Interviewer: Which surface does this nanobody cover on its target, the UPF0434 protein YM304_28480 from Actinomycetota?

Designer: A largely hydrophobic patch formed by a helix near the N-terminus and neighbouring loops. All structures and binding outcomes here are a model's predictions, with nothing measured experimentally.

Interviewer: Both chains are numbered sequentially, without antibody numbering. The target is: MTLSADLLSILACPDDHGPLYYIESESVLYNPRLTRTYAVRDGIPVMLIDEATTVDAAEHDRLMQIVESDGIAPTFAD

The starting nanobody, our first reference, is: QVQLVETGGGLVQPGGSLRLSCTASGFISSIGYVTWYRQAPGKQRELVAVIFLGSGAPNYTDSVRGRFTISRDNTKNMVYLQMNSLKPEDTAVYYCNVDDDDSWGQGTQVTVSS

Computed backbone of the complex, before any changes:
């Protein structure tokens, strides 16, 4: 199950309040500023700082490659 | 199966305030989310606000940001929509929903008229 476009359009990082990338193939909402993933489980975003995963530089590069290759837009424009 | 009951609607003057309540009968995941939608006559249902139940983080559409506040009571399985500075264009039936499920309550009518 995928997140609706309406909900995606207002999703913000619970920490810095900025936009996220929904990387559906990885089932995560990604914050490239804090290098932090929030899981999406059965269409439900887990918007909990305590359960988020901070990734290293190699994983950041991998995730941003997917964003670029799949043409993923941020949830909203800054 | 979660049943939702919206209450708190009414008739108010422009600039007035109302607080809507969304009461769920059933289990709500601590990691899920509650949304408020509204539907004015002849229009499509539109998203108003969201609150994530785990973090308590809210967000809003631009048309209500700064005027509406979504919140929850962790102990009562309730979510609220505080609506301030109401305008005639806020007139609609308001619905809450859990995890964007296909099940909808009856809604609560909000009418803003002078």
């Amino acid at each position: 199950m995928t997140l609706s476009a309406d909900l995606l359009s207002i999703l913000a990082c619970p920490d810095d309040h900025g936009p996220l990338y929904y990387i559906e193939s990885e089932s995560v909402l990604y914050n490239p500023r804090l290098t932090r993933t929030y899981a999406v489980r059965d269409g439900i975003p887990v918007m909990l700082i305590d359960e988020a995963t901070t990734v290293d530089a190699a994983e950041h590069d991998r995730l941003m490659q997917i964003v670029e290759s799949d043409g993923i837009a941020p949830t909203f424009a800054d | 199966q979660v049943q939702l009951v919206e209450t708190g609607g009414g008739l108010v003057q422009p600039g007035g305030s109302l607080r809507l309540s969304c009461t769920a009968s059933g289990f709500i995941s601590s990691i899920g989310y509650v949304t408020w939608y509204r539907q004015a006559p002849g229009k499509q249902r539109e998203l108003v606000a969201v609150i994530f139940l785990g973090s308590g983080a809210p967000n809003y559409t631009d048309s209500v940001r700064g005027r509406f506040t979504i919140s929850r009571d962790n102990t009562k399985n309730m979510v609220y929509l505080q609506m301030n500075s109401l305008k005639p264009e806020d007139t609609a039936v308001y619905y809450c929903n859990v995890d964007d499920d296909d099940s909808w309550g009856q809604g609560t009518q909000v009418t803003v008229s002078s």

Would you expect Asn59→Tyr, in the binder's CDR2, to loosen its hold?

Designer: Yes, the predicted hold loosens. Asn59 lies against target Ile10 and hydrogen-bonds to its backbone. Losing that bond may matter, but the mutant has no reliable pose to inspect. We keep the reference.

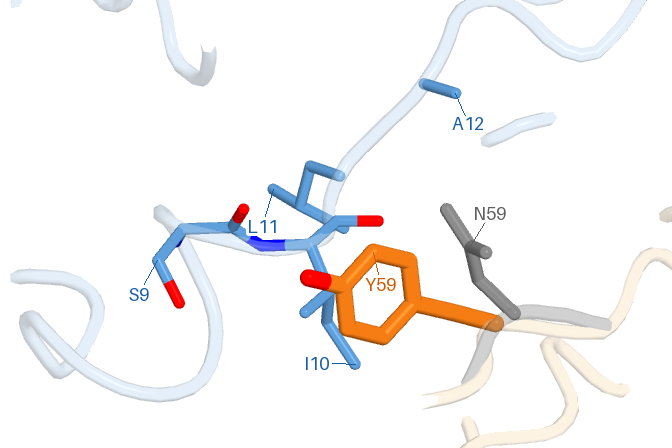
Asn59→Tyr overlaid on the earlier pose near target Ile10, with the old side chain gray, the new orange and target residues blue. Here and below, any dashes link polar atoms that lie close in one sampled model; a bond that most other predictions lack is treated as absent in the text.

Interviewer: Say we engineer Phe52→Tyr into CDR2. Gain, loss or no real change?

Designer: A large predicted loss. Phe52 nestles among target Leu11, Pro45 and Met47. The mutant's placement is uncertain, but that greasy pocket probably accommodates an added hydroxyl poorly.

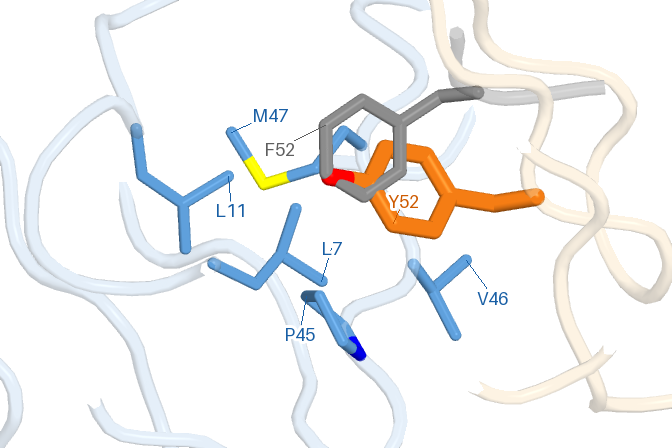
Phe52→Tyr near target Leu11, Pro45 and Met47.

Interviewer: What is the net effect of Asp100→Glu, in CDR3?

Designer: Essentially none is predicted. Asp100 only grazes target Ser4 and Leu7. The longer glutamate hydrogen-bonds to Ser4 and rests on Leu7, but these contacts bring no evident benefit, so aspartate stays.

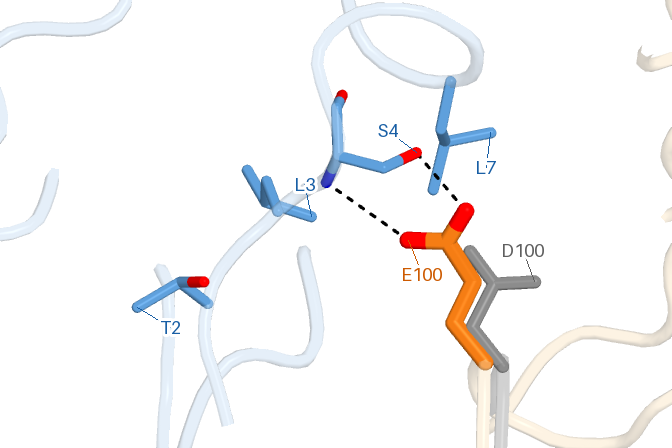
Asp100→Glu near target Ser4 and Leu7.

Interviewer: Does Tyr33→Phe in CDR1, with Phe52→Pro, disrupt association?

Designer: Yes, severely, in the model. Tyr33 normally covers target Leu7, Ile44 and Pro45. No convincing pose emerges. Losing the aromatic ring at binder position 52 is a plausible cause, though the edits cannot be separated.

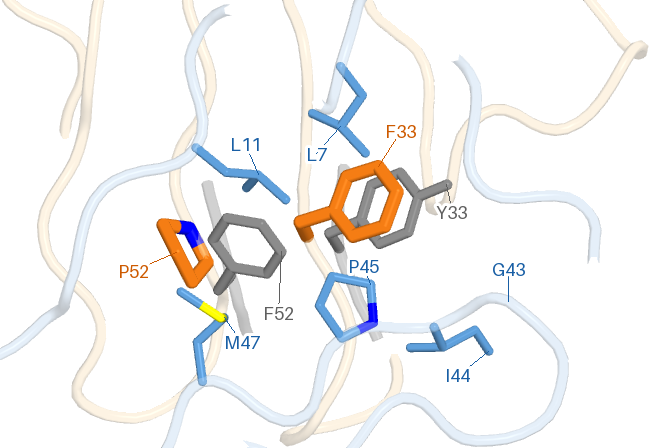
Tyr33→Phe and Phe52→Pro near target Leu7, Leu11, Pro45 and Met47.

Interviewer: Do Ile31→Leu in CDR1 and Gly54→Ala and Ser55→Ala in CDR2 strengthen binding?

Designer: No, predicted binding stays about the same. The binder gives up Ile31's contact with target Val46 and Ser55's hydrogen bond to the target's Met47 backbone, while its new Ala54 settles against target Leu48. These may offset one another. The reference stands.

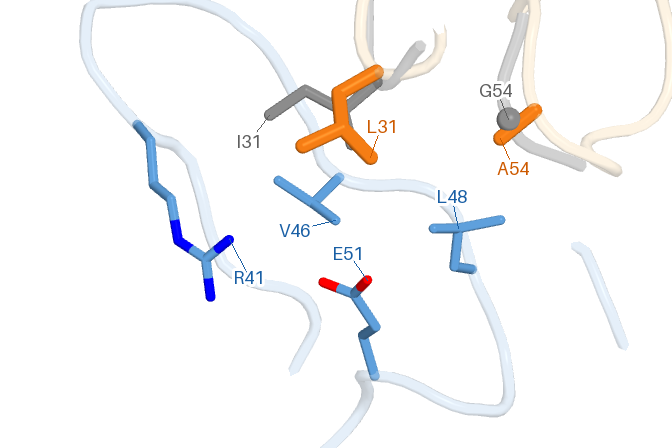
Ile31→Leu and Gly54→Ala near target Val46 and Leu48.

Interviewer: Should Phe52→Arg, with Asp99→Thr in CDR3, loosen the hold?

Designer: Yes, greatly, by prediction, leaving no dependable pose. Arginine brings charge to an apolar site, and threonine replaces a residue that leans on target Ile44. Either could contribute.

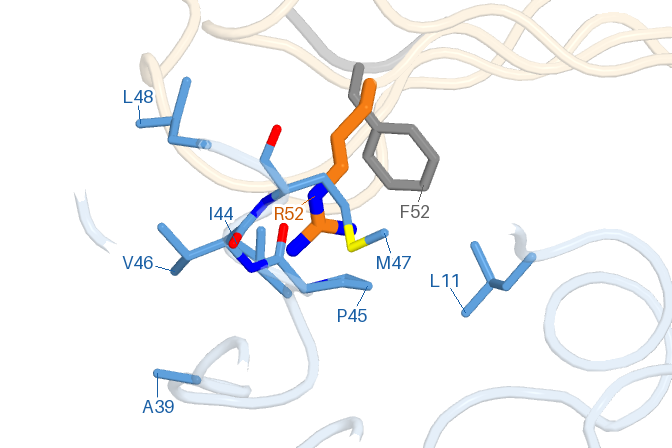
Phe52→Arg overlaid on the earlier pose near target Leu11, Pro45 and Met47.

Interviewer: Suppose we combine Gly54→Arg with Asn59→Tyr. Gain, loss or neither?

Designer: A large predicted gain, making this the new reference. Where glycine only brushed target Leu48, Arg54 lies along it and forms a salt bridge with target Glu51, despite the like charge of target Arg41 nearby. Tyr59 spreads across target Ile10, Leu11 and Ala12, hydrogen-bonding to the Ala12 backbone. Binder Ser55 trades its hydrogen bond for contact with target Leu48. Since tyrosine alone fared worse, arginine may secure a pose in which the ring fits.

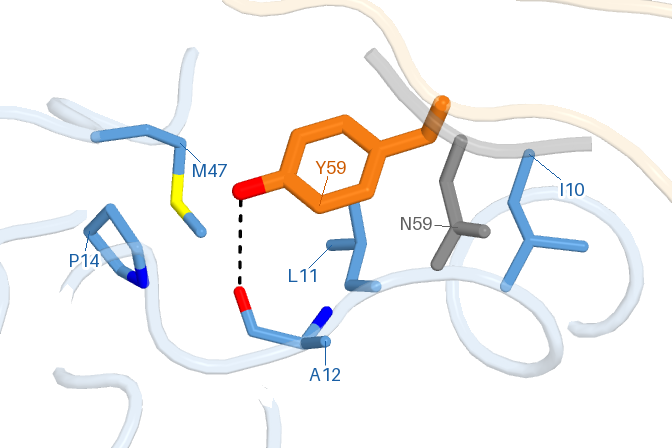
Asn59→Tyr near target Ile10, Leu11 and Ala12.

Interviewer: What is the net effect of Phe52→Leu, Ser55→Arg and Tyr59→Asp?

Designer: A heavy net loss in predicted binding, with no trustworthy pose. Two rings that cover hydrophobic target surface disappear together, which probably hurts, but no single edit can be blamed.

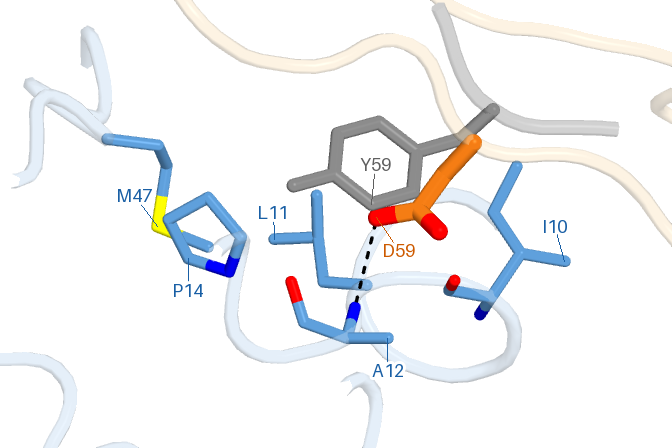
Tyr59→Asp near target Ile10, Leu11 and Ala12.

Interviewer: Does Arg54→Glu with Tyr59→Asn disrupt association?

Designer: Yes, the computed association suffers badly. Glu54 still touches target Leu48 but faces target Glu51 with the same charge, so repulsion likely replaces the salt bridge. Asn59 regains its bond to the target's Ile10 backbone but no longer reaches Ala12.

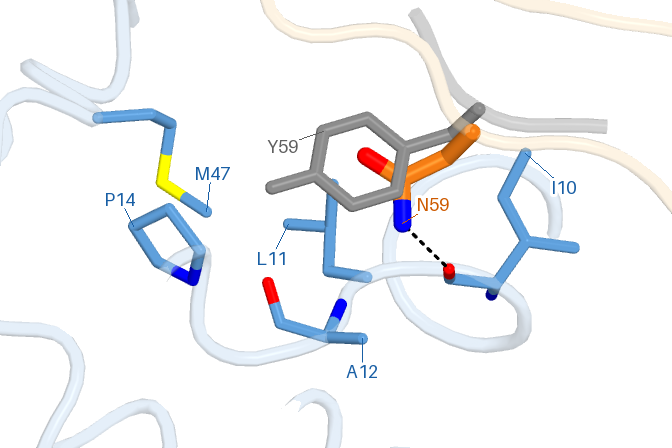
Tyr59→Asn near target Ile10, Leu11 and Ala12.

Interviewer: Does Arg54→Ile with Asp100→Ser strengthen binding?

Designer: No, it is predicted to weaken. Isoleucine keeps contact with target Leu48 but cannot pair with target Glu51, and serine drops the hydrogen bond Asp100 now makes to target Ser4. Both polar losses may count.

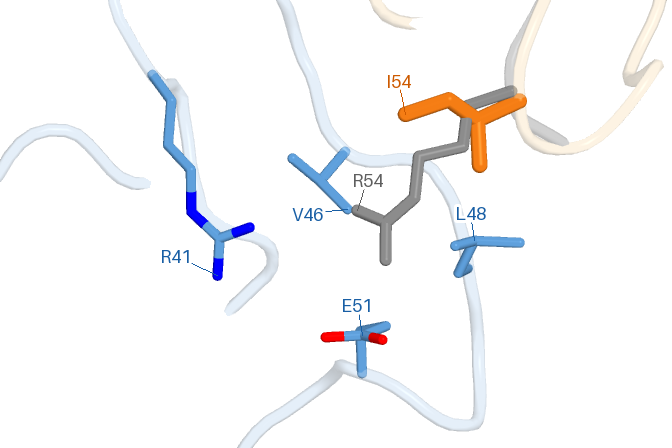
Arg54→Ile near target Arg41, Leu48 and Glu51.

Interviewer: Would you expect Phe52→Ile, Ser55→Asp and Tyr59→Thr to loosen the hold?

Designer: Yes, the modelled hold is far looser, and the pose unresolved. Short, branched side chains probably cannot replace the two rings around target Leu11, and aspartate puts charge where serine met target Leu48.

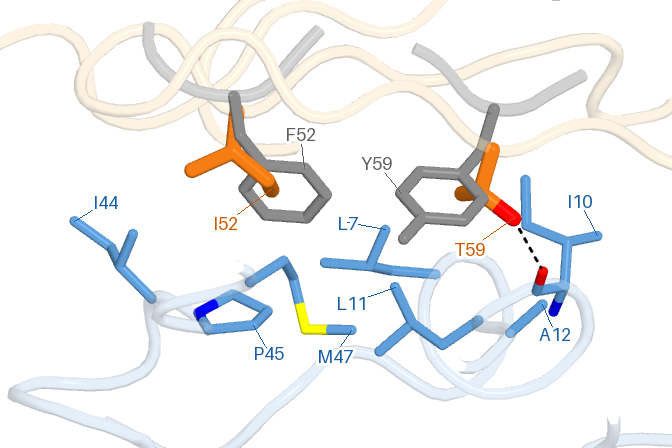
Tyr59→Thr and Phe52→Ile near target Ile10, Leu11, Pro45 and Met47.

Interviewer: Say we introduce Phe52→Val and Tyr59→Phe. Gain, loss or no change?

Designer: A large predicted loss, again without a credible pose. Valine likely underfills the pocket at target Pro45 and Met47, while phenylalanine lacks the hydroxyl that presumably bonds to target Ala12. The reference stays.

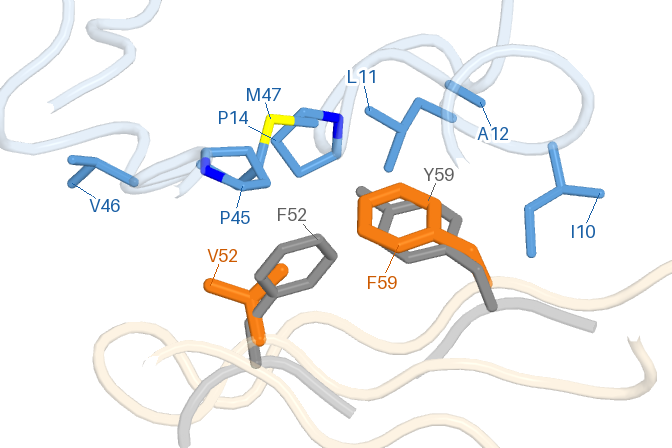
Tyr59→Phe and Phe52→Val near target Ala12, Pro45 and Met47.

Interviewer: What is the net effect of Ala57→Ile, in CDR2?

Designer: A net gain in predicted binding. Alanine makes no lasting contact, whereas isoleucine reaches target Pro14, apparently extending the hydrophobic interface. This mutant becomes the reference.

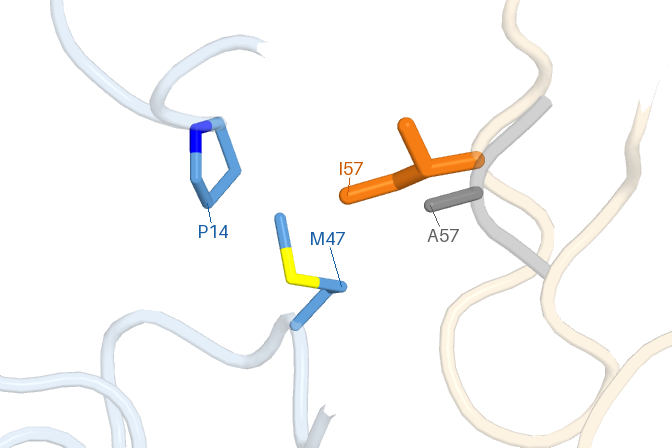
Ala57→Ile near target Pro14 and Met47.

Interviewer: Does Tyr33→Trp disrupt association?

Designer: Yes, the model has it weakening. Tryptophan keeps tyrosine's partners and adds target Met1 and Leu3. However, binder Phe52 loses target Met47, binder Arg54 loses target Leu48, and binder Asp99 shifts from target Ile44 to Met1. The bulkier ring seems to unseat its neighbours.

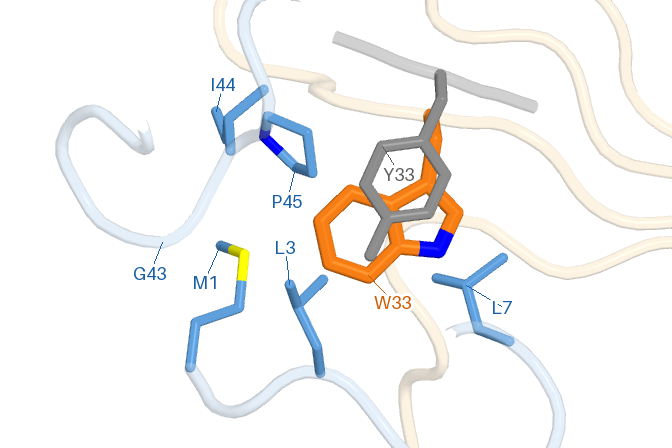
Tyr33→Trp near target Met1, Leu3, Leu7, Ile44 and Pro45.

Interviewer: Does Tyr33→Arg strengthen binding?

Designer: No, predicted binding is far weaker. Arginine leaves target Leu7, Ile44 and Pro45 for a salt bridge with target Asp61, in a different pose. That charge pair appears a poor substitute for the hydrophobic contacts.

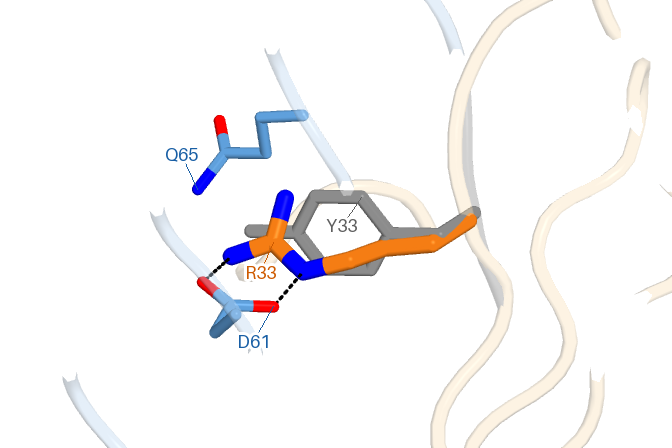
Tyr33→Arg near target Asp61 and Gln65, with the old binder overlaid on the new pose.

Interviewer: Should Tyr33→Phe, Phe52→Asp and Ile57→Val loosen the hold?

Designer: Yes, the predicted hold loosens sharply. Phe33 keeps target Leu7 and Pro45 but exchanges Ile44 for Leu11. Asp52 hardly reaches target Met47, and Val57 falls short of target Pro14. Emptying phenylalanine's pocket is the likeliest cause, though it is not isolated here.

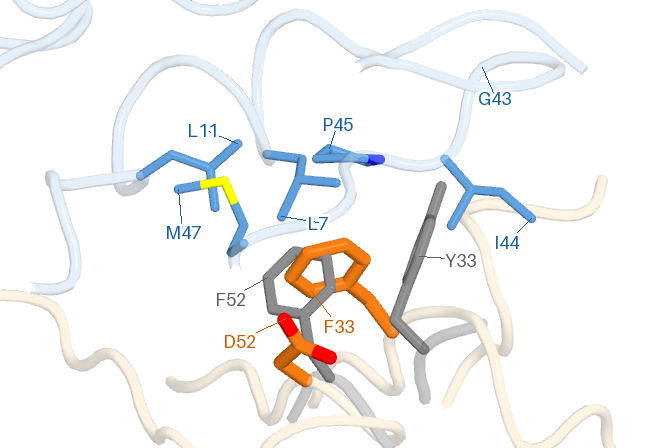
Tyr33→Phe and Phe52→Asp near target Leu7, Leu11, Pro45 and Met47.

Interviewer: Suppose we make Leu53→Ile in CDR2, with Asp99→Glu and Asp101→Ser in CDR3. Gain, loss or neither?

Designer: A predicted gain, and we adopt all three. Glu99 rests on target Ile44 as aspartate did, and binder positions 53 and 101 make no stable contact before or after. The contacts do not explain the improvement.

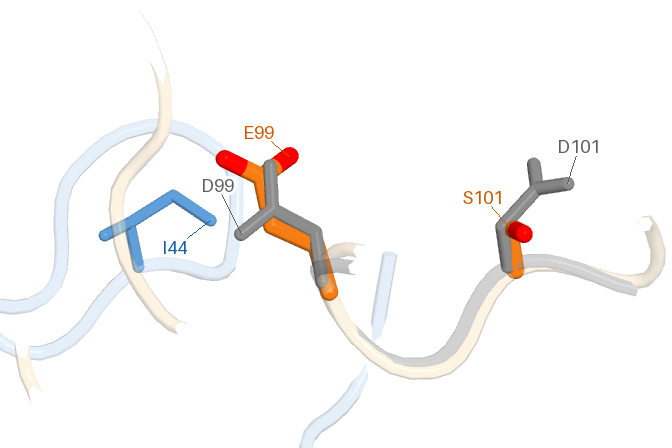
Asp99→Glu and Asp101→Ser, with target Ile44.

Interviewer: Which design is best overall?

Designer: That last mutant, with a confidently modelled interface and predicted binding far better than the start. It carries Leu53→Ile, Gly54→Arg, Ala57→Ile, Asn59→Tyr, Asp99→Glu and Asp101→Ser: QVQLVETGGGLVQPGGSLRLSCTASGFISSIGYVTWYRQAPGKQRELVAVIFIRSGIPYYTDSVRGRFTISRDNTKNMVYLQMNSLKPEDTAVYYCNVEDSDSWGQGTQVTVSS

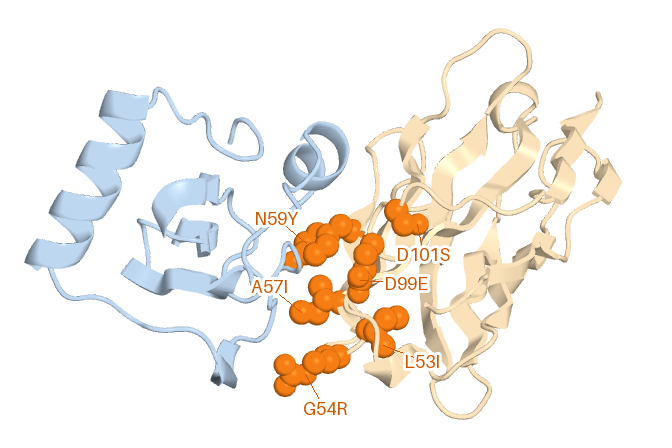
The final complex, with the target pale blue, the binder pale orange and the changed side chains as orange spheres.

Interviewer: So what does this target want from a binder?

Designer: The predictions favor an aromatic core: binder Tyr33 over target Leu7, Ile44 and Pro45, and binder Phe52 among target Leu11, Pro45 and Met47. The binder's framework Leu47 and CDR2 Val50 help cover the target's helix. Around that core, they favor Arg54, positively charged beside target Glu51, together with Tyr59 across target Ile10 to Ala12, and hydrophobic Ile57 reaching target Pro14.

They argue against extra bulk or positive charge at binder position 33, and probably against an acid at 54. Every mutant that replaces Phe52 fares far worse, though only tyrosine is tried there alone. Added contacts are not enough in themselves, and seem to help only when the core stays seated.